The surface covered by this nanobody was a patch of strands and flanking loops on a chordate protein containing a peptidase C1A papain C-terminal domain. All structures and effects on binding described here came from a prediction model, and none was measured.

Target sequence: MEQAFAYIKDNGGIDTEECYPYRAEVLQRAVGTIGPISVSIDASLASFRHYSHGVYDDPKCSPIKENHGVLAVGYGSSNGSDYWLVKNSWGTEWGMEGYIMMSRNKHNHCGIATAAVYPVV

Starting nanobody: QVQLQESGGGLVQSGGSLRLSCAASRNDVDFVILGWYRQAPGNQRELVASIVLPDYIEYVDSVKGRFTISRDIAENTVYLQMNSLNPEDTAVYYCKGYDPRDPDIAAYWGKGTQVTVSS

This is the structural model for those sequences.
């Protein structure tokens, strides 16, 4: 468990197509098998702050900047768009009852798969 | 358009139980976030419980241990089992759903079902 966490962190500085799909698959399995996973994202954009609904996809959202901790609680697909279900900490008036759907499998959008922290059993 | 329909409300004595159901009017919707809300007279509508795919569940503190949210994915139905009811639980209960496939509608609301708990 700790070695897997360390591996994800150590490889977060190299962003190749092969590295990104591997980290995304690890996070997807973790969310599906362990439950909610702490992640860090780029939440600096106005589009994120004013998010209300739908799948969030802003090409300016950085796969490298990690400035906000949130909780990945699920994932899904709709109309060809993959997404993460993410619980934010800005109250239930923001987004969809405090949740956001963030693009998944799209070049590590907002850096969500880079620095996941798994709970130790 | 899709409508949510609540059922199972009614009058119950303090300490009793009720089970609320919420179903979509059509089977072709895919709600990823479903919730129960309640509104007592003179108050704002408040979240009671939510379930997010696949099975992330949250409750407001006042109902923890007494209420249980669950869903039937095949029937596209969400339930709220309410045990150990007290008069402060008296309210109109609404369900709410979010379907990511409908970009024009942020959320779907049910019409509500009355729950009345007598002392």
């Amino acid at each position: 468990m700790e070695q897997a966490f360390a591996y994800i962190k150590d490889n977060g500085g190299i962003d190749t197509e092969e590295c990104y799909p591997y980290r995304a698959e690890v996070l997807q399995r973790a969310v599906g098998t362990i439950g909610p996973i702490s992640v860090s994202i780029d939440a600096s954009l106005a589009s994120f702050r004013h998010y209300s609904h739908g799948v969030y996809d802003d090409p300016k959202c950085s796969p490298i900047k990690e400035n906000h901790g949130v909780l990945a609680v699920g994932y899904g697909s709709s109309n060809g768009s993959d997404y993460w279900l993410v619980k934010n900490s800005w109250g239930t008036e923001w987004g969809m009852e405090g949740y956001i759907m963030m693009s998944r499998n799209k070049h590590n959008h907002c850096g969500i798969a880079t620095a996941a922290v798994y709970p130790v059993v | 358009q899709v409508q949510l329909q609540e059922s199972g409300g009614g009058l119950v004595q303090s300490g009793g139980s009720l089970r609320l159901s919420c179903a979509a009017s059509r089977n072709d919707v895919d709600f990823v976030i479903l919730g129960w809300y309640r509104q007592a007279p003179g108050n704002q509508r408040e979240l009671v419980a939510s379930i997010v795919l696949p099975d992330y569940i949250e409750y407001v503190d006042s109902v923890k241990g007494r209420f249980t949210i669950s869903r039937d994915i095949a029937e596209n139905t969400v339930y709220l089992q309410m045990n150990s009811l007290n008069p402060e639980d008296t309210a109109v209960y609404y369900c709410k759903g979010y379907d990511p496939r409908d970009p024009d509608i942020a959320a779907y609301w049910g019409k509500g079902t009355q729950v009345t708990v007598s002392s």

Residues are numbered sequentially along each chain, without an antibody numbering scheme. Initially, the binder's CDR2 lay across the target's strands near Val73, Leu85 and Tyr99, while CDR3 reached from the target's Met96 and Glu97 toward Ser78 and Asn79. Each candidate was compared with the parent sequence, the best design up to that point.

## Candidate 1: position 98

Tyr98→Asp made a weaker predicted binder than the parent sequence. This CDR3 tyrosine had packed against the target's Met96 and Glu97 and hydrogen-bonded to the latter. With aspartate, the model could not place the binder reliably. Losing the broad ring probably mattered, and a negative charge beside Glu97 may also have been unwelcome.

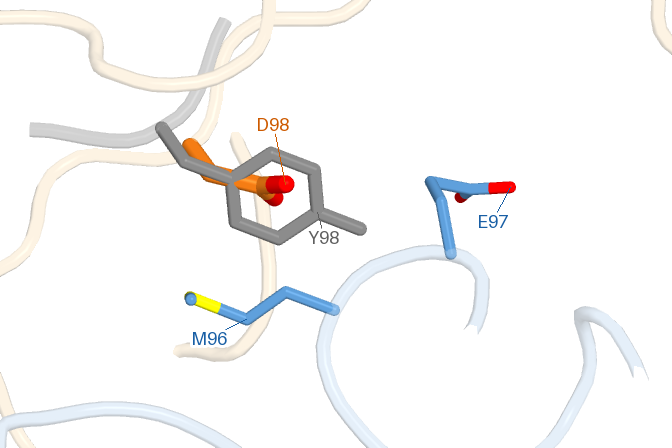
Tyr98→Asp beside Met96 and Glu97, with the old side chain in gray, the new one in orange and target residues in blue. The close-ups each come from a single predicted structure, whose polar contacts are dashed; a bond that most other predictions lack is treated as absent in the text.

## Candidate 2: position 101

The binder with Arg101→Lys was a stronger predicted hit and became the parent sequence. Arginine had rested against the target's Asn79, which lysine only grazed. Elsewhere in CDR3, Ile105 gained packing on the target's Gly54 and Met101, while Pro100 lost Met101 and both Pro103 and Ala106 lost their hold on His53. The slimmer side chain may have let the loop settle differently while keeping its charge.

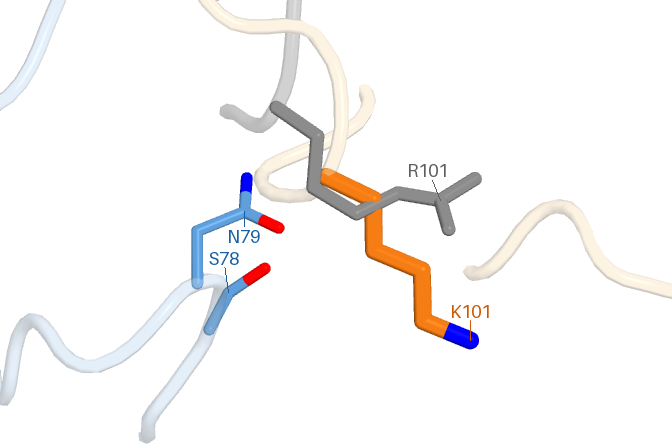
Arg101→Lys near the target's Ser78 and Asn79.

## Candidate 3: positions 56, 101 and 105

Put simply, Tyr56→Asn/Lys101→Leu/Ile105→Leu was expected to make the binder stick far less tightly. No dependable binding arrangement emerged. Tyr56 in CDR2 had spread over the target's Pro36, Leu71, Val73, Lys87 and Tyr99, a largely nonpolar surface ill suited to a small amide. That made it a plausible cause, although the CDR3 edits could have contributed.

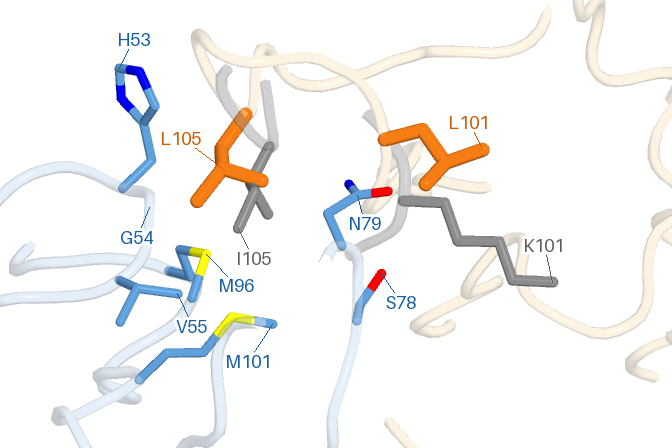
Lys101→Leu/Ile105→Leu, overlaid on the parent's pose, near the target's Gly54, Asn79 and Met101.

## Candidate 4: positions 33, 50 and 104

As a variant of the parent sequence, Ile33→Leu/Ser50→Gly/Asp104→Thr was a much weaker predicted binder. Its position on the target was uncertain. Ile33 in CDR1 had packed against the target's Leu85 and Met96, whereas Ser50 only brushed Tyr99, and Asp104 skimmed His53 and Gly54. Altered branching at 33 or a looser backbone at 50 might have hurt, but the effects could not be separated.

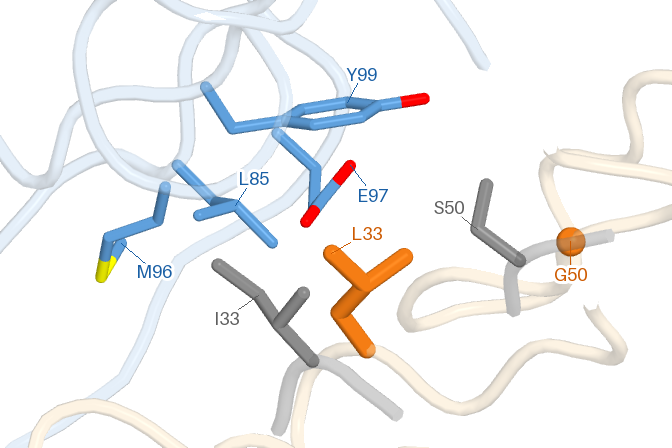
Ile33→Leu/Ser50→Gly near the target's Leu85, Met96 and Tyr99.

## Candidate 5: position 56

With Tyr56→Met, the binder was a weaker hit in the model. Of the target surface that tyrosine had covered, methionine kept only Val73. The binder's Val32 and Glu58 also lost their packing on the target's Leu85 and Lys87, respectively. A flexible hydrophobic chain apparently could not replace a broad, flat ring.

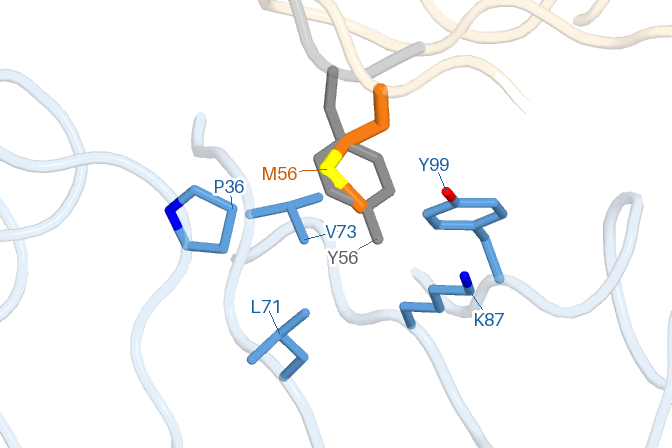
Tyr56→Met among the target's Pro36, Leu71, Val73, Lys87 and Tyr99.

## Candidate 6: positions 33, 50 and 98

Ile33→Tyr/Ser50→Ala/Tyr98→Gly was predicted to loosen the binder's grip greatly. The model found no convincing fit. The binder's Ile33 and Tyr98 had both leaned on the target's Met96, and this candidate enlarged one while stripping the other of its side chain. Either could have spoiled the packing, and a role for Ala50 could not be excluded.

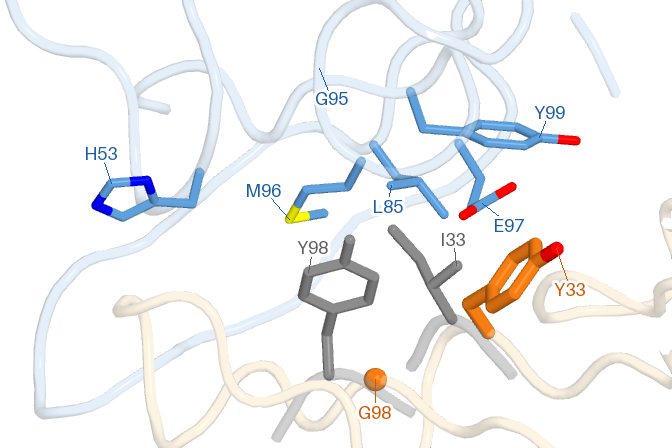
Ile33→Tyr/Tyr98→Gly around the target's Leu85, Met96 and Glu97.

## Candidate 7: positions 98, 100 and 104

Tyr98→Lys/Pro100→His/Asp104→Glu gave a far weaker predicted binder than its parent. Pro100 had packed on the target's Tyr83 and made a backbone hydrogen bond to Ser78, but the edited binder could not be docked with confidence. Lysine at 98 might in principle have paired with the target's Glu97, yet any such attraction failed to offset the combined changes.

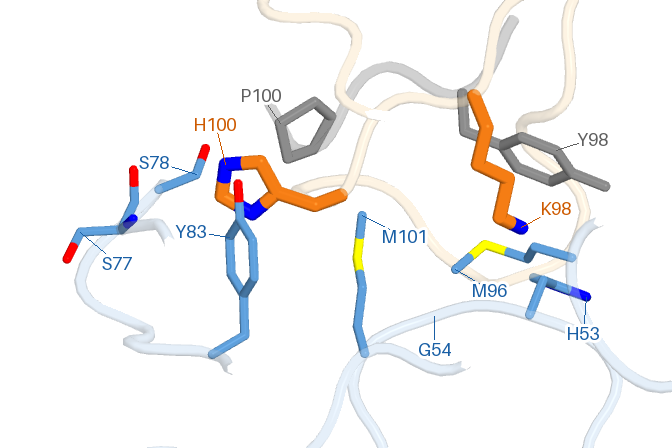
Tyr98→Lys/Pro100→His, overlaid on the parent's pose, near the target's Ser78, Tyr83 and Met96.

## Candidate 8: position 105

The binder carrying Ile105→Leu came out as a weaker predicted hit. Leucine packed against the target's Gly54 and Met101 just as isoleucine had, so the contacts did not explain the decline.

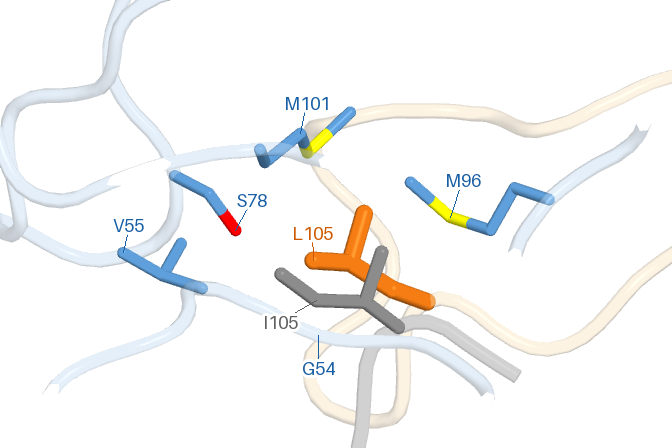
Ile105→Leu beside the target's Gly54 and Met101.

## Candidate 9: positions 54, 98 and 105

In plain terms, Pro54→Met/Tyr98→Asn/Ile105→Leu made the modelled binder stick much less tightly. No trustworthy placement was found. The binder's Pro54 in CDR2 had hardly touched the target's Val73. Suspicion fell more on losing the ring at 98, although Leu105 had also been unfavorable alone.

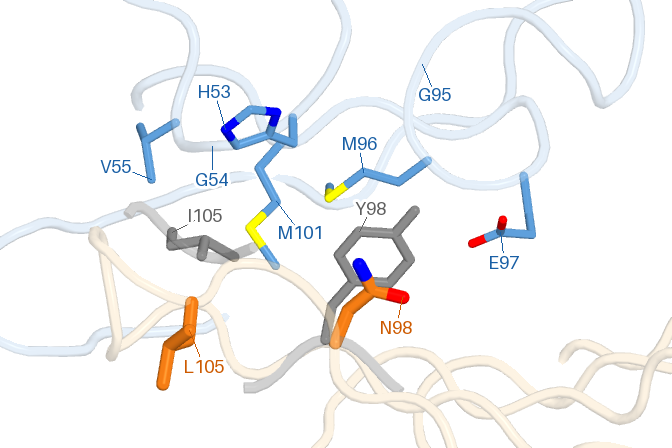
Tyr98→Asn/Ile105→Leu, overlaid on the parent's pose, near the target's Gly54, Met96, Glu97 and Met101.

## Candidate 10: position 98

Relative to the parent sequence, Tyr98→Val was a far weaker predicted binder. The model again failed to settle on a pose. Valine is nonpolar but short, and offers no hydroxyl to the target's Glu97. Since neutral valine and charged aspartate each did harm alone, the likeliest shared cause was the missing tyrosine surface against Met96 and Glu97.

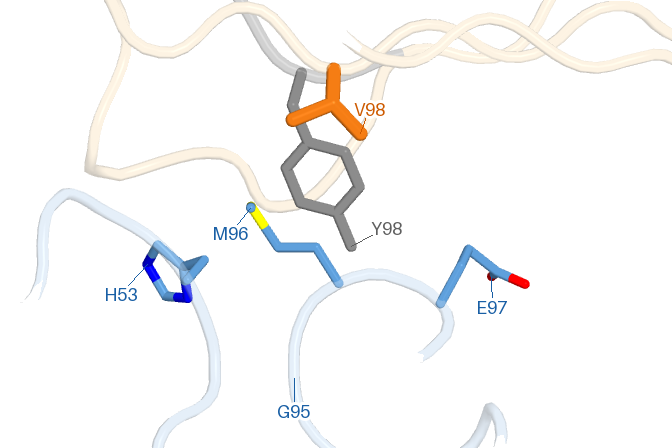
Tyr98→Val beside the target's Met96 and Glu97.

## Candidate 11: position 100

The binder with Pro100→Thr was a stronger computed hit and became the parent sequence. Threonine gave up proline's packing on the target's Tyr83, but kept the backbone hydrogen bond to Ser78 and added one to Asn79. Replacing proline frees a backbone NH and relaxes the chain, which may have helped CDR3 meet this polar edge.

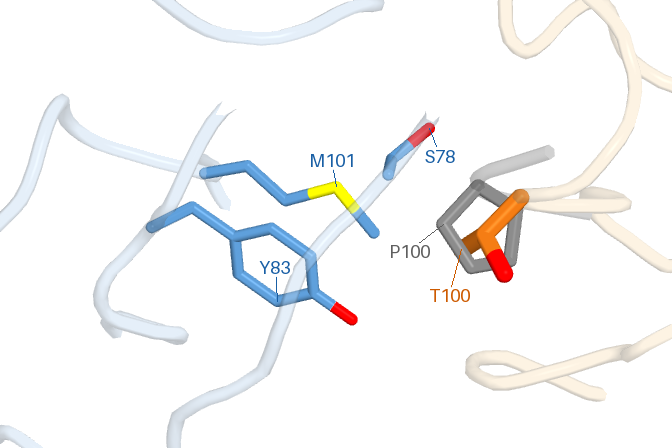
Pro100→Thr near the target's Ser78, Tyr83 and Met101.

## Candidate 12: positions 54, 103 and 105

Pro54→Glu/Pro103→Glu/Ile105→Leu was expected to make the binder stick more tightly, and all three edits were carried forward. The binder's Glu54 made no lasting contact, Glu103 merely grazed the target's Asn79 as proline had, and Leu105 kept Gly54 and Met101.

The shifts lay elsewhere. The binder's Leu53 gained packing on the target's Leu85, and Thr100 on Ser78 and Tyr83, while Ile33 lost Leu85 and Tyr56 lost Leu71 and Lys87. Removing the prolines may have reseated the loops. Leu105, unfavorable earlier, could have been either a passenger or better suited to this setting.

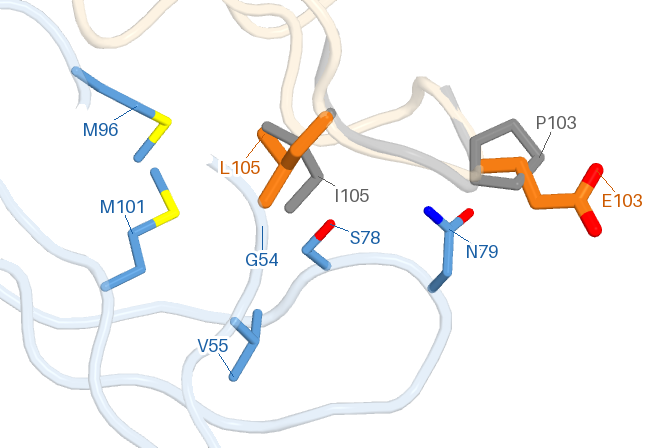
Pro103→Glu/Ile105→Leu near the target's Gly54, Asn79 and Met101.

## Candidate 13: position 53

As a variant of the new parent, Leu53→Ile was a much weaker predicted binder. This CDR2 residue still packed on the target's Leu85 and also reached Gly74. The binder's Ile33, Tyr56 and Tyr98 gained contacts, while framework Leu47 lost the target's Thr92. These changes did not account for so large a drop, though branching nearer the backbone may have strained the loop.

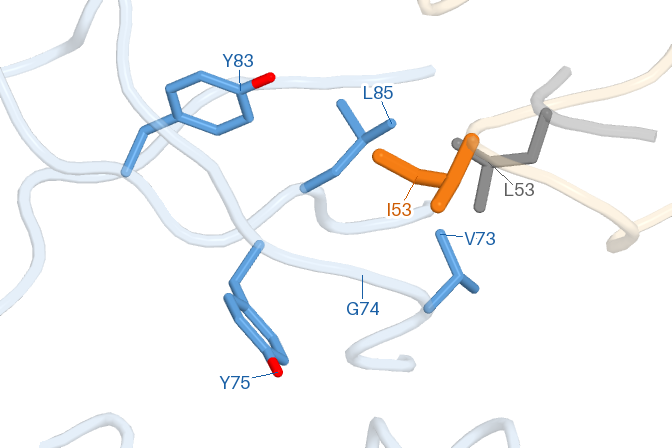
Leu53→Ile near the target's Val73, Gly74 and Leu85.

## Candidate 14: position 103

With Glu103→Pro, the binder was a weaker hit by prediction. Both residues only brushed the target's Asn79, and the binder's Ile33, Tyr56 and Glu58 actually gained packing, so contacts offered no explanation. This reversal isolated an edit from candidate 12 and suggested that Glu103 contributed, perhaps through loop flexibility or charge.

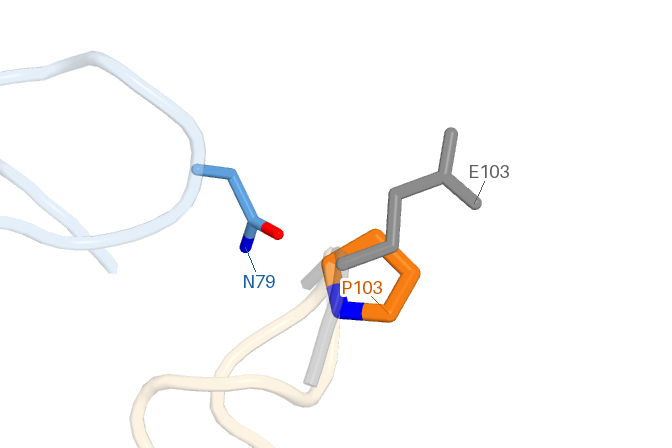
Glu103→Pro beside the target's Asn79.

## Candidate 15: positions 58, 104 and 105

Put simply, Glu58→Thr/Asp104→Gln/Leu105→Val was predicted to leave the binder sticking about as before, and the parent sequence was retained. Thr58 in CDR2 gave up the salt bridge to the target's Lys87 and only grazed Thr92. Gln104 formed a backbone hydrogen bond to His53, and Val105 kept Gly54 and Met101. The binder's Val32 and Ile33 gained packing while Thr100 lost some, so gains and losses may have cancelled.

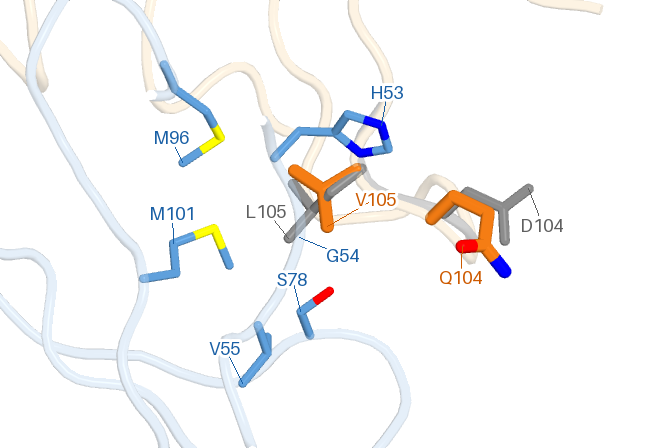
Asp104→Gln/Leu105→Val near the target's His53, Gly54 and Met101.

## Candidate 16: position 106

Ala106→Pro produced a far weaker predicted binder than the parent sequence. Alanine had lightly touched the target's His53, while proline made no stable contact. Although the binder's Tyr98 and Asp104 gained contacts with His53, Thr100 lost its packing on the target's Ser78 and Tyr83, and Ile33 lost Glu97. Proline's rigid backbone probably distorted CDR3.

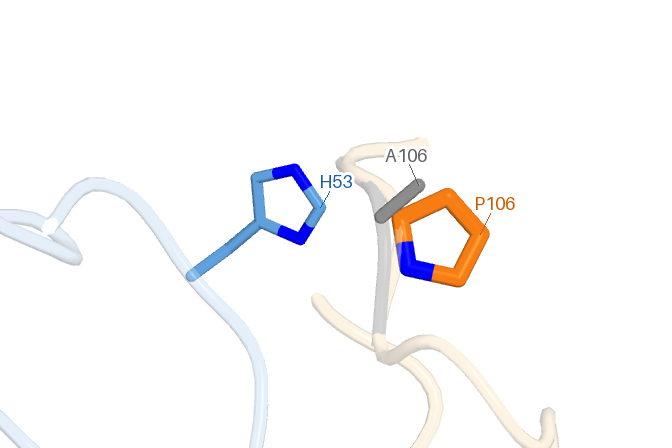
Ala106→Pro beside the target's His53.

## The resulting design

Candidate 12 was the best overall, carrying Pro54→Glu/Pro100→Thr/Arg101→Lys/Pro103→Glu/Ile105→Leu. Its predicted binding was far better than that of the starting nanobody, with moderate confidence in the modelled interface.

Final sequence: QVQLQESGGGLVQSGGSLRLSCAASRNDVDFVILGWYRQAPGNQRELVASIVLEDYIEYVDSVKGRFTISRDIAENTVYLQMNSLNPEDTAVYYCKGYDTKDEDLAAYWGKGTQVTVSS

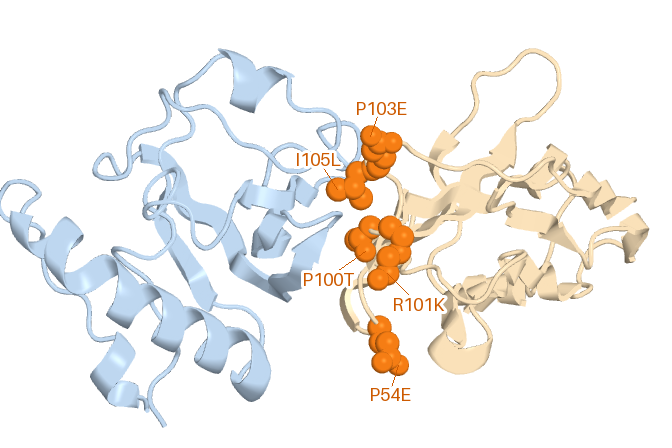
The final complex, with the target in pale blue, the binder in pale orange and side chains that differ from the start as orange spheres.

The predictions favored tyrosine at two binder positions: 98, against the target's Met96 and Glu97, and 56, over Pro36 and Val73. The binder's Ile33, Tyr37 and positively charged Lys96 also gathered around the target's Glu97, though none was tested alone. Nonpolar side chains suited the strands, with the binder's Val52 on Tyr99 and Leu53 on Leu85. An aliphatic residue at binder position 105 covered the target's Gly54 and Met101, whereas the salt bridge from binder Glu58 to target Lys87 appeared replaceable alongside other edits.

Near the target's Ser78 and Asn79, the model preferred a CDR3 with Thr100, Lys101 and Glu103, held by backbone hydrogen bonds from Thr100 and Asp102. It disfavored giving up either Tyr56 or Tyr98, putting isoleucine at binder position 53, and stiffening CDR3 with proline at 100, 103 or 106.